# Substitutions in a nanobody against a DUF2767 family protein

The target was a DUF2767 family protein from Enterobacterales, possibly just one domain of it. The site was mostly helical and mixed hydrophobic side chains with charged ones.

Target sequence: MTRPGYGCILGGNCTEATMVDQGSDPIYDEACRIVGQSCLMLAQNGDEISRAQVAYQLKRIHWQIMEKTGESNLAIKLAIEQLEDGLEE

Starting nanobody (VHH): QVQLQESGGGLVQAGGSLRLSCAAAGRTSRIKAYGWFRQAPGKEREFVGTMLWDGSFTYYADSVKGRFIISRDNAKNTVYLQMNSLKPEDTAVYYCAASRSSTGGRDDFDYWGQGTQVTVSS

Predicted complex (target, then binder):
Amino acid sequence: MTRPGYGCILGGNCTEATMVDQGSDPIYDEACRIVGQSCLMLAQNGDEISRAQVAYQLKRIHWQIMEKTGESNLAIKLAIEQLEDGLEE
Amino acid sequence: QVQLQESGGGLVQAGGSLRLSCAAAGRTSRIKAYGWFRQAPGKEREFVGTMLWDGSFTYYADSVKGRFIISRDNAKNTVYLQMNSLKPEDTAVYYCAASRSSTGGRDDFDYWGQGTQVTVSS
Repeated sequence: MTRPGYGCILGGNCTEATMVDQGSDPIYDEACRIVGQSCLMLAQNGDEISRAQVAYQLKRIHWQIMEKTGESNLAIKLAIEQLEDGLEE
Repeated sequence: QVQLQESGGGLVQAGGSLRLSCAAAGRTSRIKAYGWFRQAPGKEREFVGTMLWDGSFTYYADSVKGRFIISRDNAKNTVYLQMNSLKPEDTAVYYCAASRSSTGGRDDFDYWGQGTQVTVSS
């Protein structure tokens, strides 16, 4: 989905041109979607929804995908990193 | 900075068991995950299983789930792979690997052992 925005007609650097050229980060958007899927899956199973539980489920999913495809998934890695940055230790 | 040494490989009959060891030396305090991989002749290296350093998360490839168990000895900085109900298709060189990342990516393993041969005969 492309956002409409303002542009600089004169070609100078301005915040409005930056806003027009800045769309969503597709890796970040995918990470958010995957986190949402994980939360819904936990809720459907009657499990607690927490940062630690979502990170755990994402690690399982990440390894499942790597086993099937042979490739790491950048969105899942980003999601795990975002969830675990605040846990420390 | 981290050295990994596998041992315990050898020849075993189908249906048998074998335990591989992986001794970790060097700056092991920053290791967040251990993994086991294997490579059969003519095939690409495949994932076998992984364990976080504190044992809080384990994951096994479908081909070995229920037969292989990863464990750790805190006192010896040693990780084990217990292989039960072995099959001829388990024949491969087995590698121990270590990562400084807990995100669990296959590409996140920075340290590797030299491998130990496991051969399962009929």

All structures and binding outcomes here came from computation, not experiment. Numbering runs sequentially along each chain, without an antibody scheme. Each trial was compared with the baseline, the best design up to that point.

## CDR2 and CDR3 around the target's Trp63

Trial 1 changed the binder's phenylalanine 57 to valine and threonine 103 to phenylalanine. Phe57, in CDR2, had rested against the target's Tyr56, Lys59, Arg60 and Trp63, and Thr103, in CDR3, against its Ile80 and Glu81. This variant's predicted binding was weaker than the baseline's. No reliable pose emerged, so lost packing at 57 and crowding at 103 both remained possible causes.

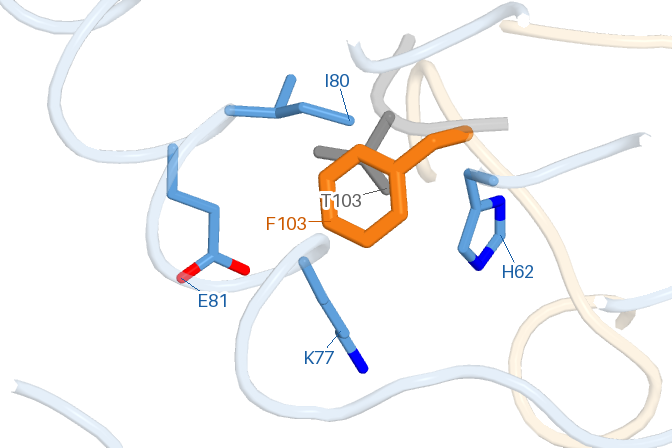
Threonine 103 to phenylalanine near the target's His62, Lys77, Ile80 and Glu81, with the old side chain gray, the new one orange and target residues blue. Throughout, dashed lines are the polar contacts of just the one model drawn; the discussion ignores those that don't recur across predictions.

Trial 2 changed phenylalanine 57 to proline, removing the ring that lay against the target's Trp63 and its neighbors. The prediction was for a looser binder. The model could not place it with confidence. Proline has little reach and constrains the backbone, and either could have hurt.

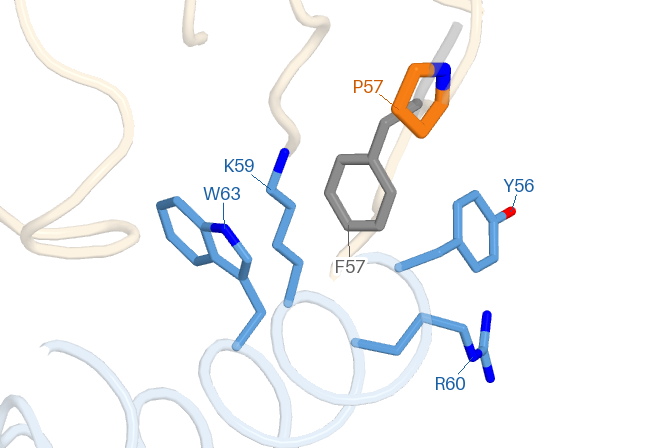
Phenylalanine 57 to proline, laid onto the earlier pose beside the target's Tyr56, Lys59, Arg60 and Trp63.

Trial 3 changed phenylalanine 57 to tryptophan at that same patch, and glycine 104 to valine in CDR3, where the backbone had hydrogen-bonded to the target's Trp63. Predicted binding was tentatively reduced. The pose was uncertain. Both substitutions added bulk, and either might have fitted poorly.

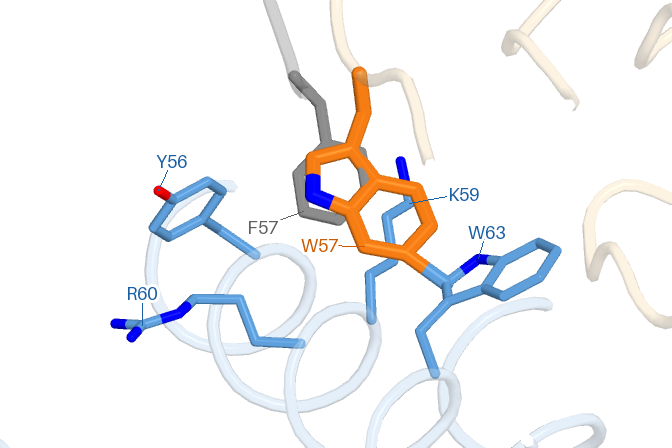
Phenylalanine 57 to tryptophan, with the target's Tyr56, Lys59, Arg60 and Trp63.

Trial 4 changed aspartate 108 to tyrosine and phenylalanine 109 to tyrosine, both in CDR3. Asp108 had formed a salt bridge with the target's Lys77, and Phe109 had leaned on its Trp63. The variant showed poorer binding in the model. Without a dependable pose, the lost charge could not be separated from the added bulk and hydroxyls.

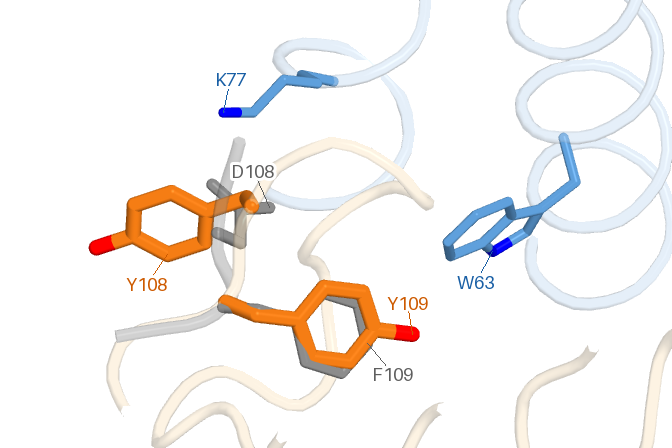
Aspartate 108 and phenylalanine 109 to tyrosines, laid onto the earlier pose near the target's Trp63 and Lys77.

Trial 5 changed arginine 106 to phenylalanine in CDR3. The arginine had only grazed the target's Trp63, Met66 and Gly70. Computed binding was stronger, and this became the baseline. Phe106 packed against all three, probably because a hydrophobic side chain suited the tryptophan and methionine better than a flexible, charged one.

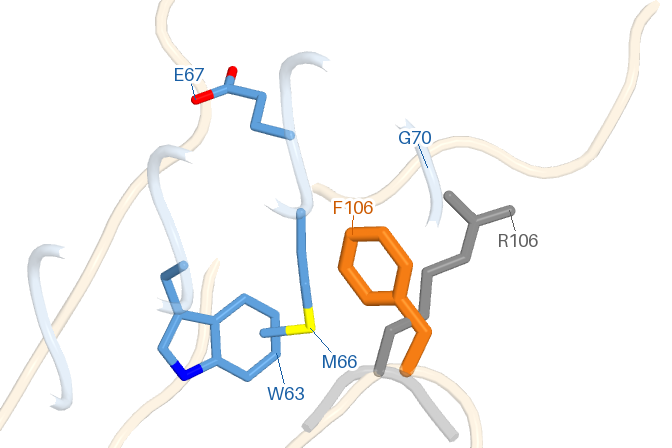
Arginine 106 to phenylalanine, with the target's Trp63, Met66, Glu67 and Gly70.

Trial 6 changed phenylalanine 57 to valine and glycine 105 to isoleucine. Phe57 had covered its usual patch, while Gly105 in CDR3 had brushed the target's Trp63, Met66 and Ser72. The pair likely made a much looser binder, according to the model. No trustworthy pose was found. Valine may have been too small, or isoleucine too large for the turn of the loop.

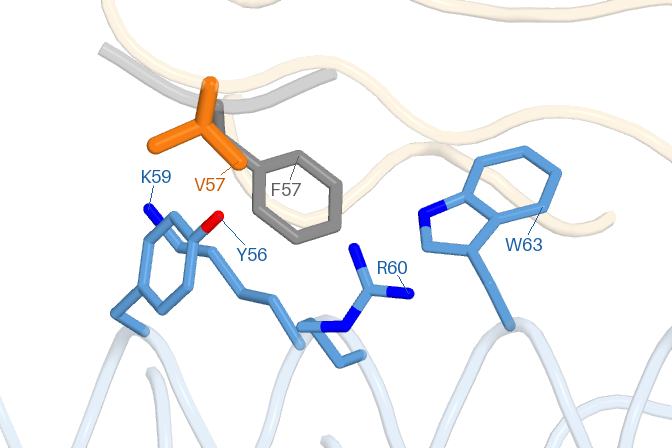
Phenylalanine 57 to valine, laid onto the earlier pose beside the target's Tyr56, Lys59, Arg60 and Trp63.

## CDR3 along the target's helices

Trial 7 changed threonine 103 to valine, where the binder met the target's Ile80 and Glu81. Predicted binding tentatively improved, and valine was carried forward. It kept both contacts. Elsewhere, the binder's Tyr59 gained packing against the target's Arg60, and its Ser102 lost a hydrogen bond to the target's Glu84. Trading a hydroxyl for a methyl preserved the shape and probably suited the isoleucine better.

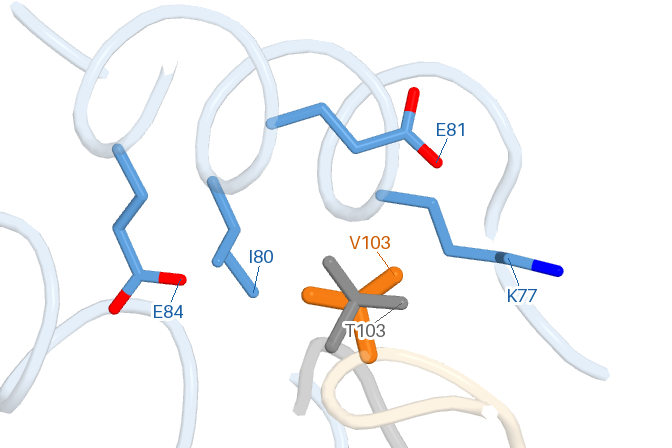
Threonine 103 to valine, with the target's Lys77, Ile80, Glu81 and Glu84.

Trial 8 changed phenylalanine 106 to leucine. In this baseline, the ring had sat against the target's Trp63 and Met66. Modelled binding was essentially unchanged, so phenylalanine stayed. Leucine touched both residues plus Gly70, suggesting that hydrophobic bulk was enough without a ring.

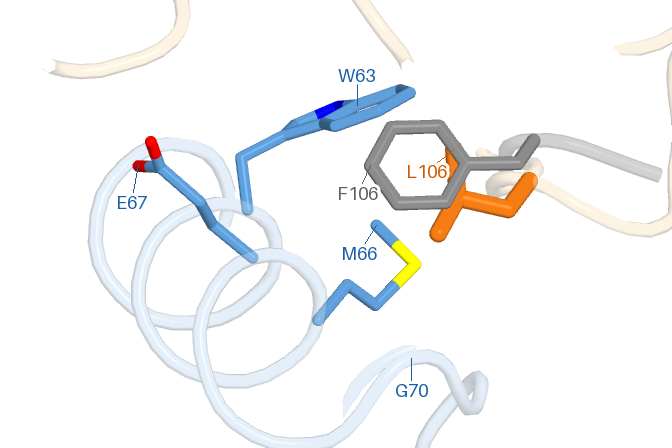
Phenylalanine 106 to leucine, with the target's Trp63, Met66, Glu67 and Gly70.

Trial 9 changed valine 103 to asparagine and aspartate 108 to histidine. The valine had contacted the target's Ile80 and Glu81, and the aspartate had paired with its Lys77. Predicted binding was far weaker than the baseline's. The pose was unresolved. A polar amide beside Ile80 was a plausible cause, but histidine's share was unknown.

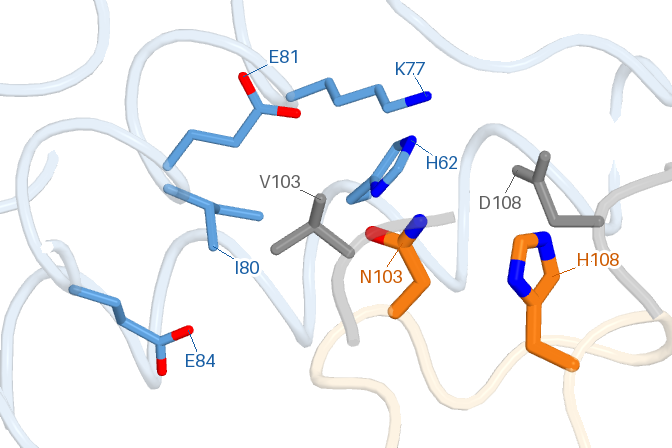
Valine 103 to asparagine and aspartate 108 to histidine, with the target's His62, Lys77, Ile80, Glu81 and Glu84.

## CDR2 from Ser56 to Tyr59

Trial 10 changed serine 56 to threonine and tyrosine 59 to phenylalanine. The serine had skimmed the target's Tyr56. The binder's Tyr59 had packed against the target's Arg60, Trp63 and Gln64 and hydrogen-bonded to its Glu67. The predicted result was neither tighter nor looser, and neither substitution was kept. Thr56 remained marginal, while Phe59 lay against the target's Trp63, Gln64 and Glu67. The hydroxyl seemed dispensable, although new backbone hydrogen bonds from the binder's Val103 and Gly104 to the target's His62 may have compensated.

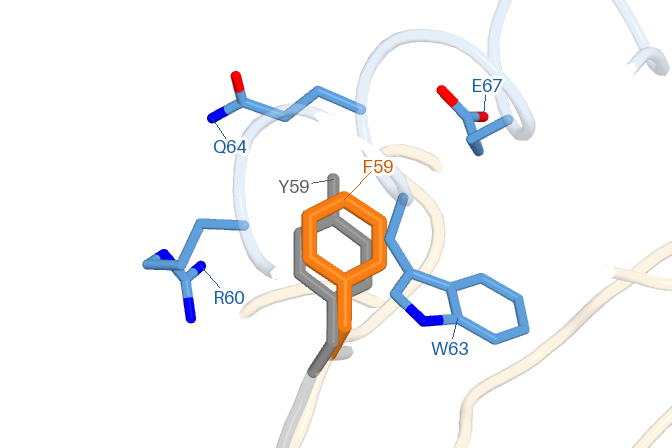
Tyrosine 59 to phenylalanine, with the target's Arg60, Trp63, Gln64 and Glu67.

Trial 11 changed threonine 58 to lysine, at a position that had only just reached the target's Arg60. Computed binding was tentatively unchanged, and the baseline stood. Lysine made no lasting contact, so it probably faced solvent.

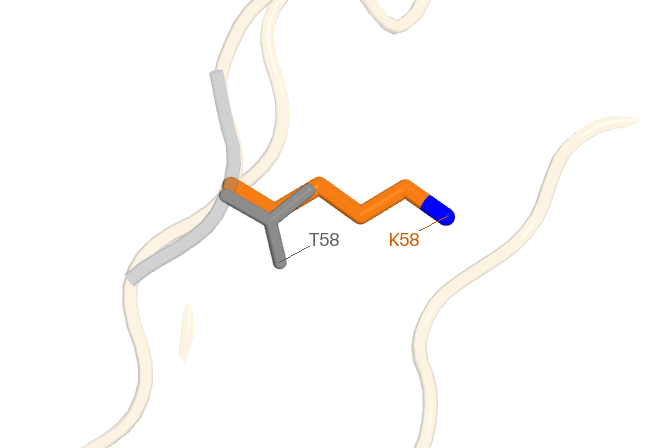
Threonine 58 to lysine, with no target residue close enough to be drawn.

Trial 12 changed tyrosine 59 to asparagine, replacing the side chain that spanned the target's Arg60, Trp63, Gln64 and Glu67. The variant showed much poorer predicted binding. It had no convincing pose. Since phenylalanine had been tolerated, the likely loss was the ring's broad packing surface.

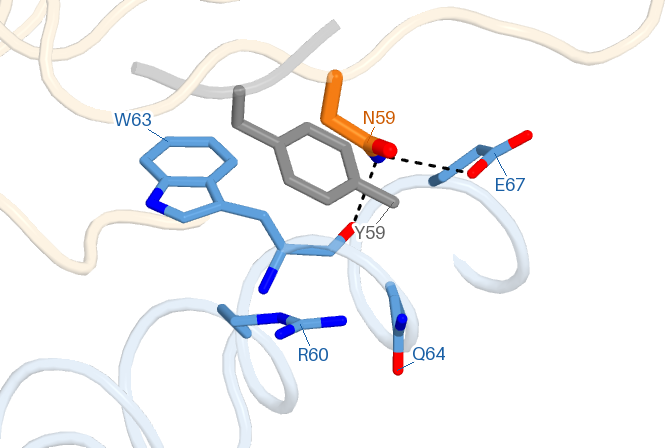
Tyrosine 59 to asparagine, with the target's Arg60, Trp63, Gln64 and Glu67.

## The aromatic side chains facing Trp63

Trial 13 changed phenylalanine 109 to glutamine, removing a ring from the target's Trp63. Modelled binding was weaker than the baseline's. Glutamine found no stable contact. The binder also lost Phe106's packing against the target's Met66 and Asp108's salt bridge, although Val103 gained contact with the target's Lys77. Phe109 had probably helped position CDR3 as well as covering the tryptophan.

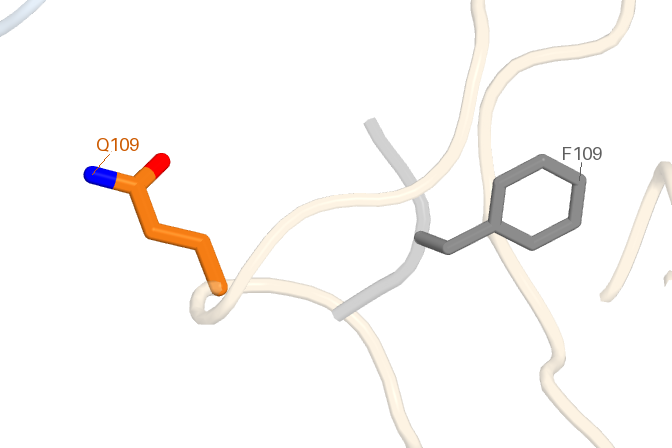
Phenylalanine 109 to glutamine, with the old binder laid onto the new pose and no target residue close enough to be drawn.

Trial 14 changed phenylalanine 106 to tyrosine, against the target's Trp63 and Met66. The model made this neither a tighter nor a looser binder, so phenylalanine stayed. Tyrosine kept both contacts, and its hydroxyl apparently added little.

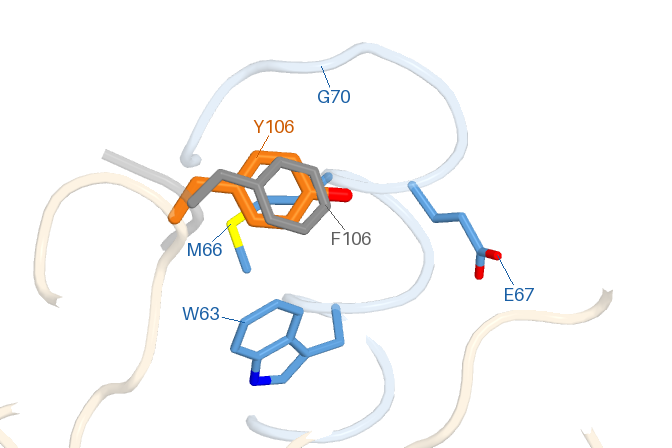
Phenylalanine 106 to tyrosine, with the target's Trp63, Met66, Glu67 and Gly70.

Trial 15 changed phenylalanine 57 to tyrosine and glycine 105 to arginine. Phe57 had nestled among the target's Tyr56, Lys59, Arg60 and Trp63, and Gly105 had lightly touched its Trp63 and Met66. Predicted binding was sharply reduced. No reliable pose remained to show which substitution was responsible.

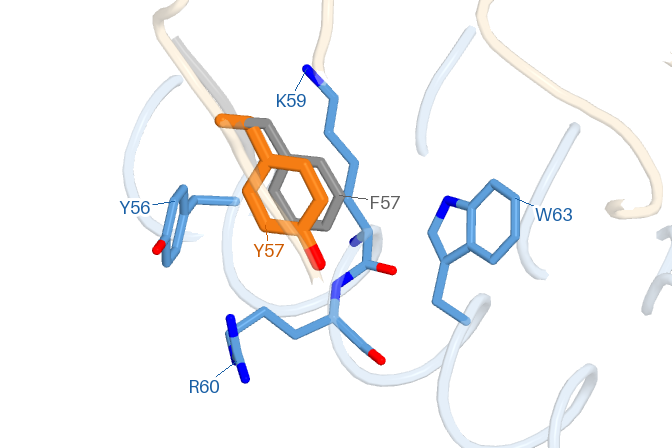
Phenylalanine 57 to tyrosine, laid onto the earlier pose beside the target's Tyr56, Lys59, Arg60 and Trp63.

Trial 16 changed phenylalanine 57 to tyrosine alone, at the same patch. This variant showed far poorer computed binding. The pose was again uncertain, so contacts offered no explanation, but the site may have had no room or partner for a hydroxyl. Tyrosine alone could therefore account for the previous result, leaving Arg105's effect unknown.

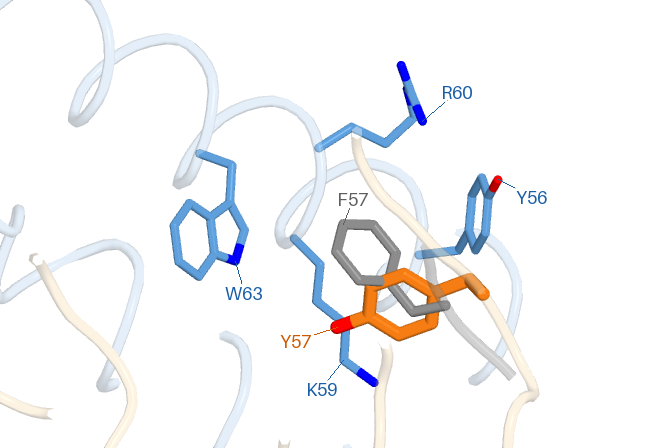
The single substitution of phenylalanine 57 to tyrosine, laid onto the earlier pose with the target's Tyr56, Lys59, Arg60 and Trp63.

## The loops near the target's His62 and Lys59

Trial 17 changed glycine 104 to alanine and glycine 105 to serine. Both glycines had grazed the target's Trp63 and Met66, and Gly104 also its His62 and Lys77. Predicted binding was stronger, and the pair joined the baseline. Ala104's backbone hydrogen-bonded to the target's His62, while Ser105 lightly touched its His62, Met66, Ser72 and Lys77. Small side chains may have steadied the loop without crowding it, though neither was tested alone.

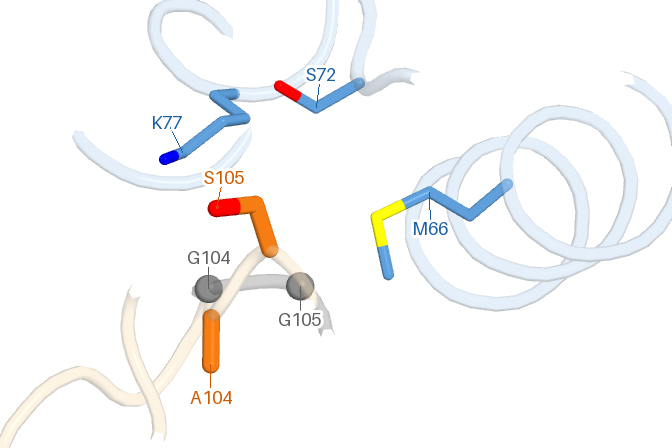
Glycine 104 to alanine and glycine 105 to serine, with the target's Met66, Ser72 and Lys77.

Trial 18 changed leucine 52 to glutamate in CDR2 and aspartate 108 to threonine. The leucine had lain against the target's Lys59, and the aspartate had bridged to its Lys77. The model indicated a tighter binder, and both were kept. Glu52 retained the packing and added a salt bridge to Lys59, despite the like charge of the target's nearby Glu84. Thr108 made no consistent contact. The binder's Val103 and Ser105 gained packing against the target's His62 and Met66, respectively, and Ser105 also hydrogen-bonded to His62. Either the new salt bridge or the resettled loop could have helped.

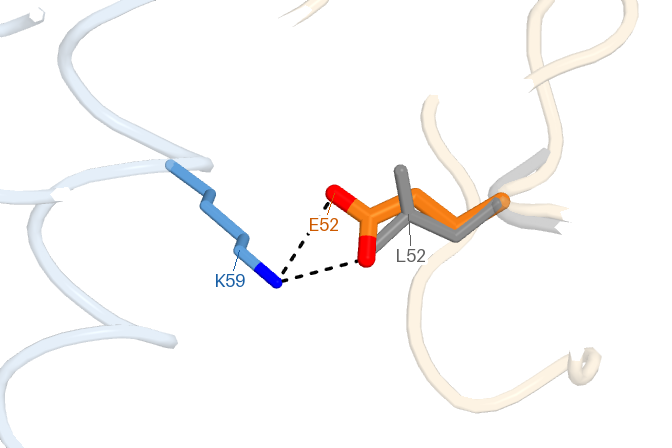
Leucine 52 to glutamate, with the target's Lys59.

## What the predictions favored

The best design carried Glu52, Val103, Ala104, Ser105, Phe106 and Thr108. Its interface was modelled confidently, and its predicted binding was far better than the starting nanobody's.

Its sequence: QVQLQESGGGLVQAGGSLRLSCAAAGRTSRIKAYGWFRQAPGKEREFVGTMEWDGSFTYYADSVKGRFIISRDNAKNTVYLQMNSLKPEDTAVYYCAASRSSVASFDTFDYWGQGTQVTVSS

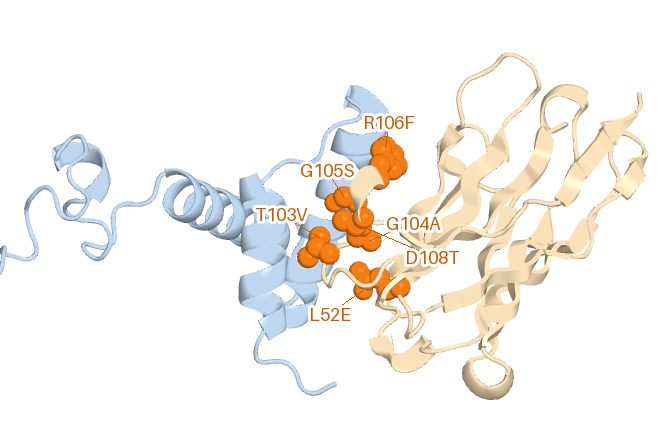
The whole final complex, with the target pale blue, the binder pale orange and side chains that differ from the start as orange spheres.

The predictions favored hydrophobic cover around the target's Trp63, supplied by the binder's Phe57, Tyr59, Phe106 and Phe109 with help from Phe47 and Thr50. Binder position 57 did best as phenylalanine, 59 took tyrosine or phenylalanine, and 106 accepted phenylalanine, leucine or tyrosine. Position 103 favored a compact hydrophobe against the target's Ile80.

With less certainty, because they came in pairs, the predictions also favored small residues at binder positions 104 and 105 near the target's His62, and an acid at 52 facing its Lys59. The salt bridge to the target's Lys77 was not essential. They argued against replacing the binder's Phe57, even with tyrosine, and against polar amides at 59 or 109. Bulky residues at 103 to 105 appeared only in poorer variants, but always alongside a substitution at 57, so that warning remained tentative.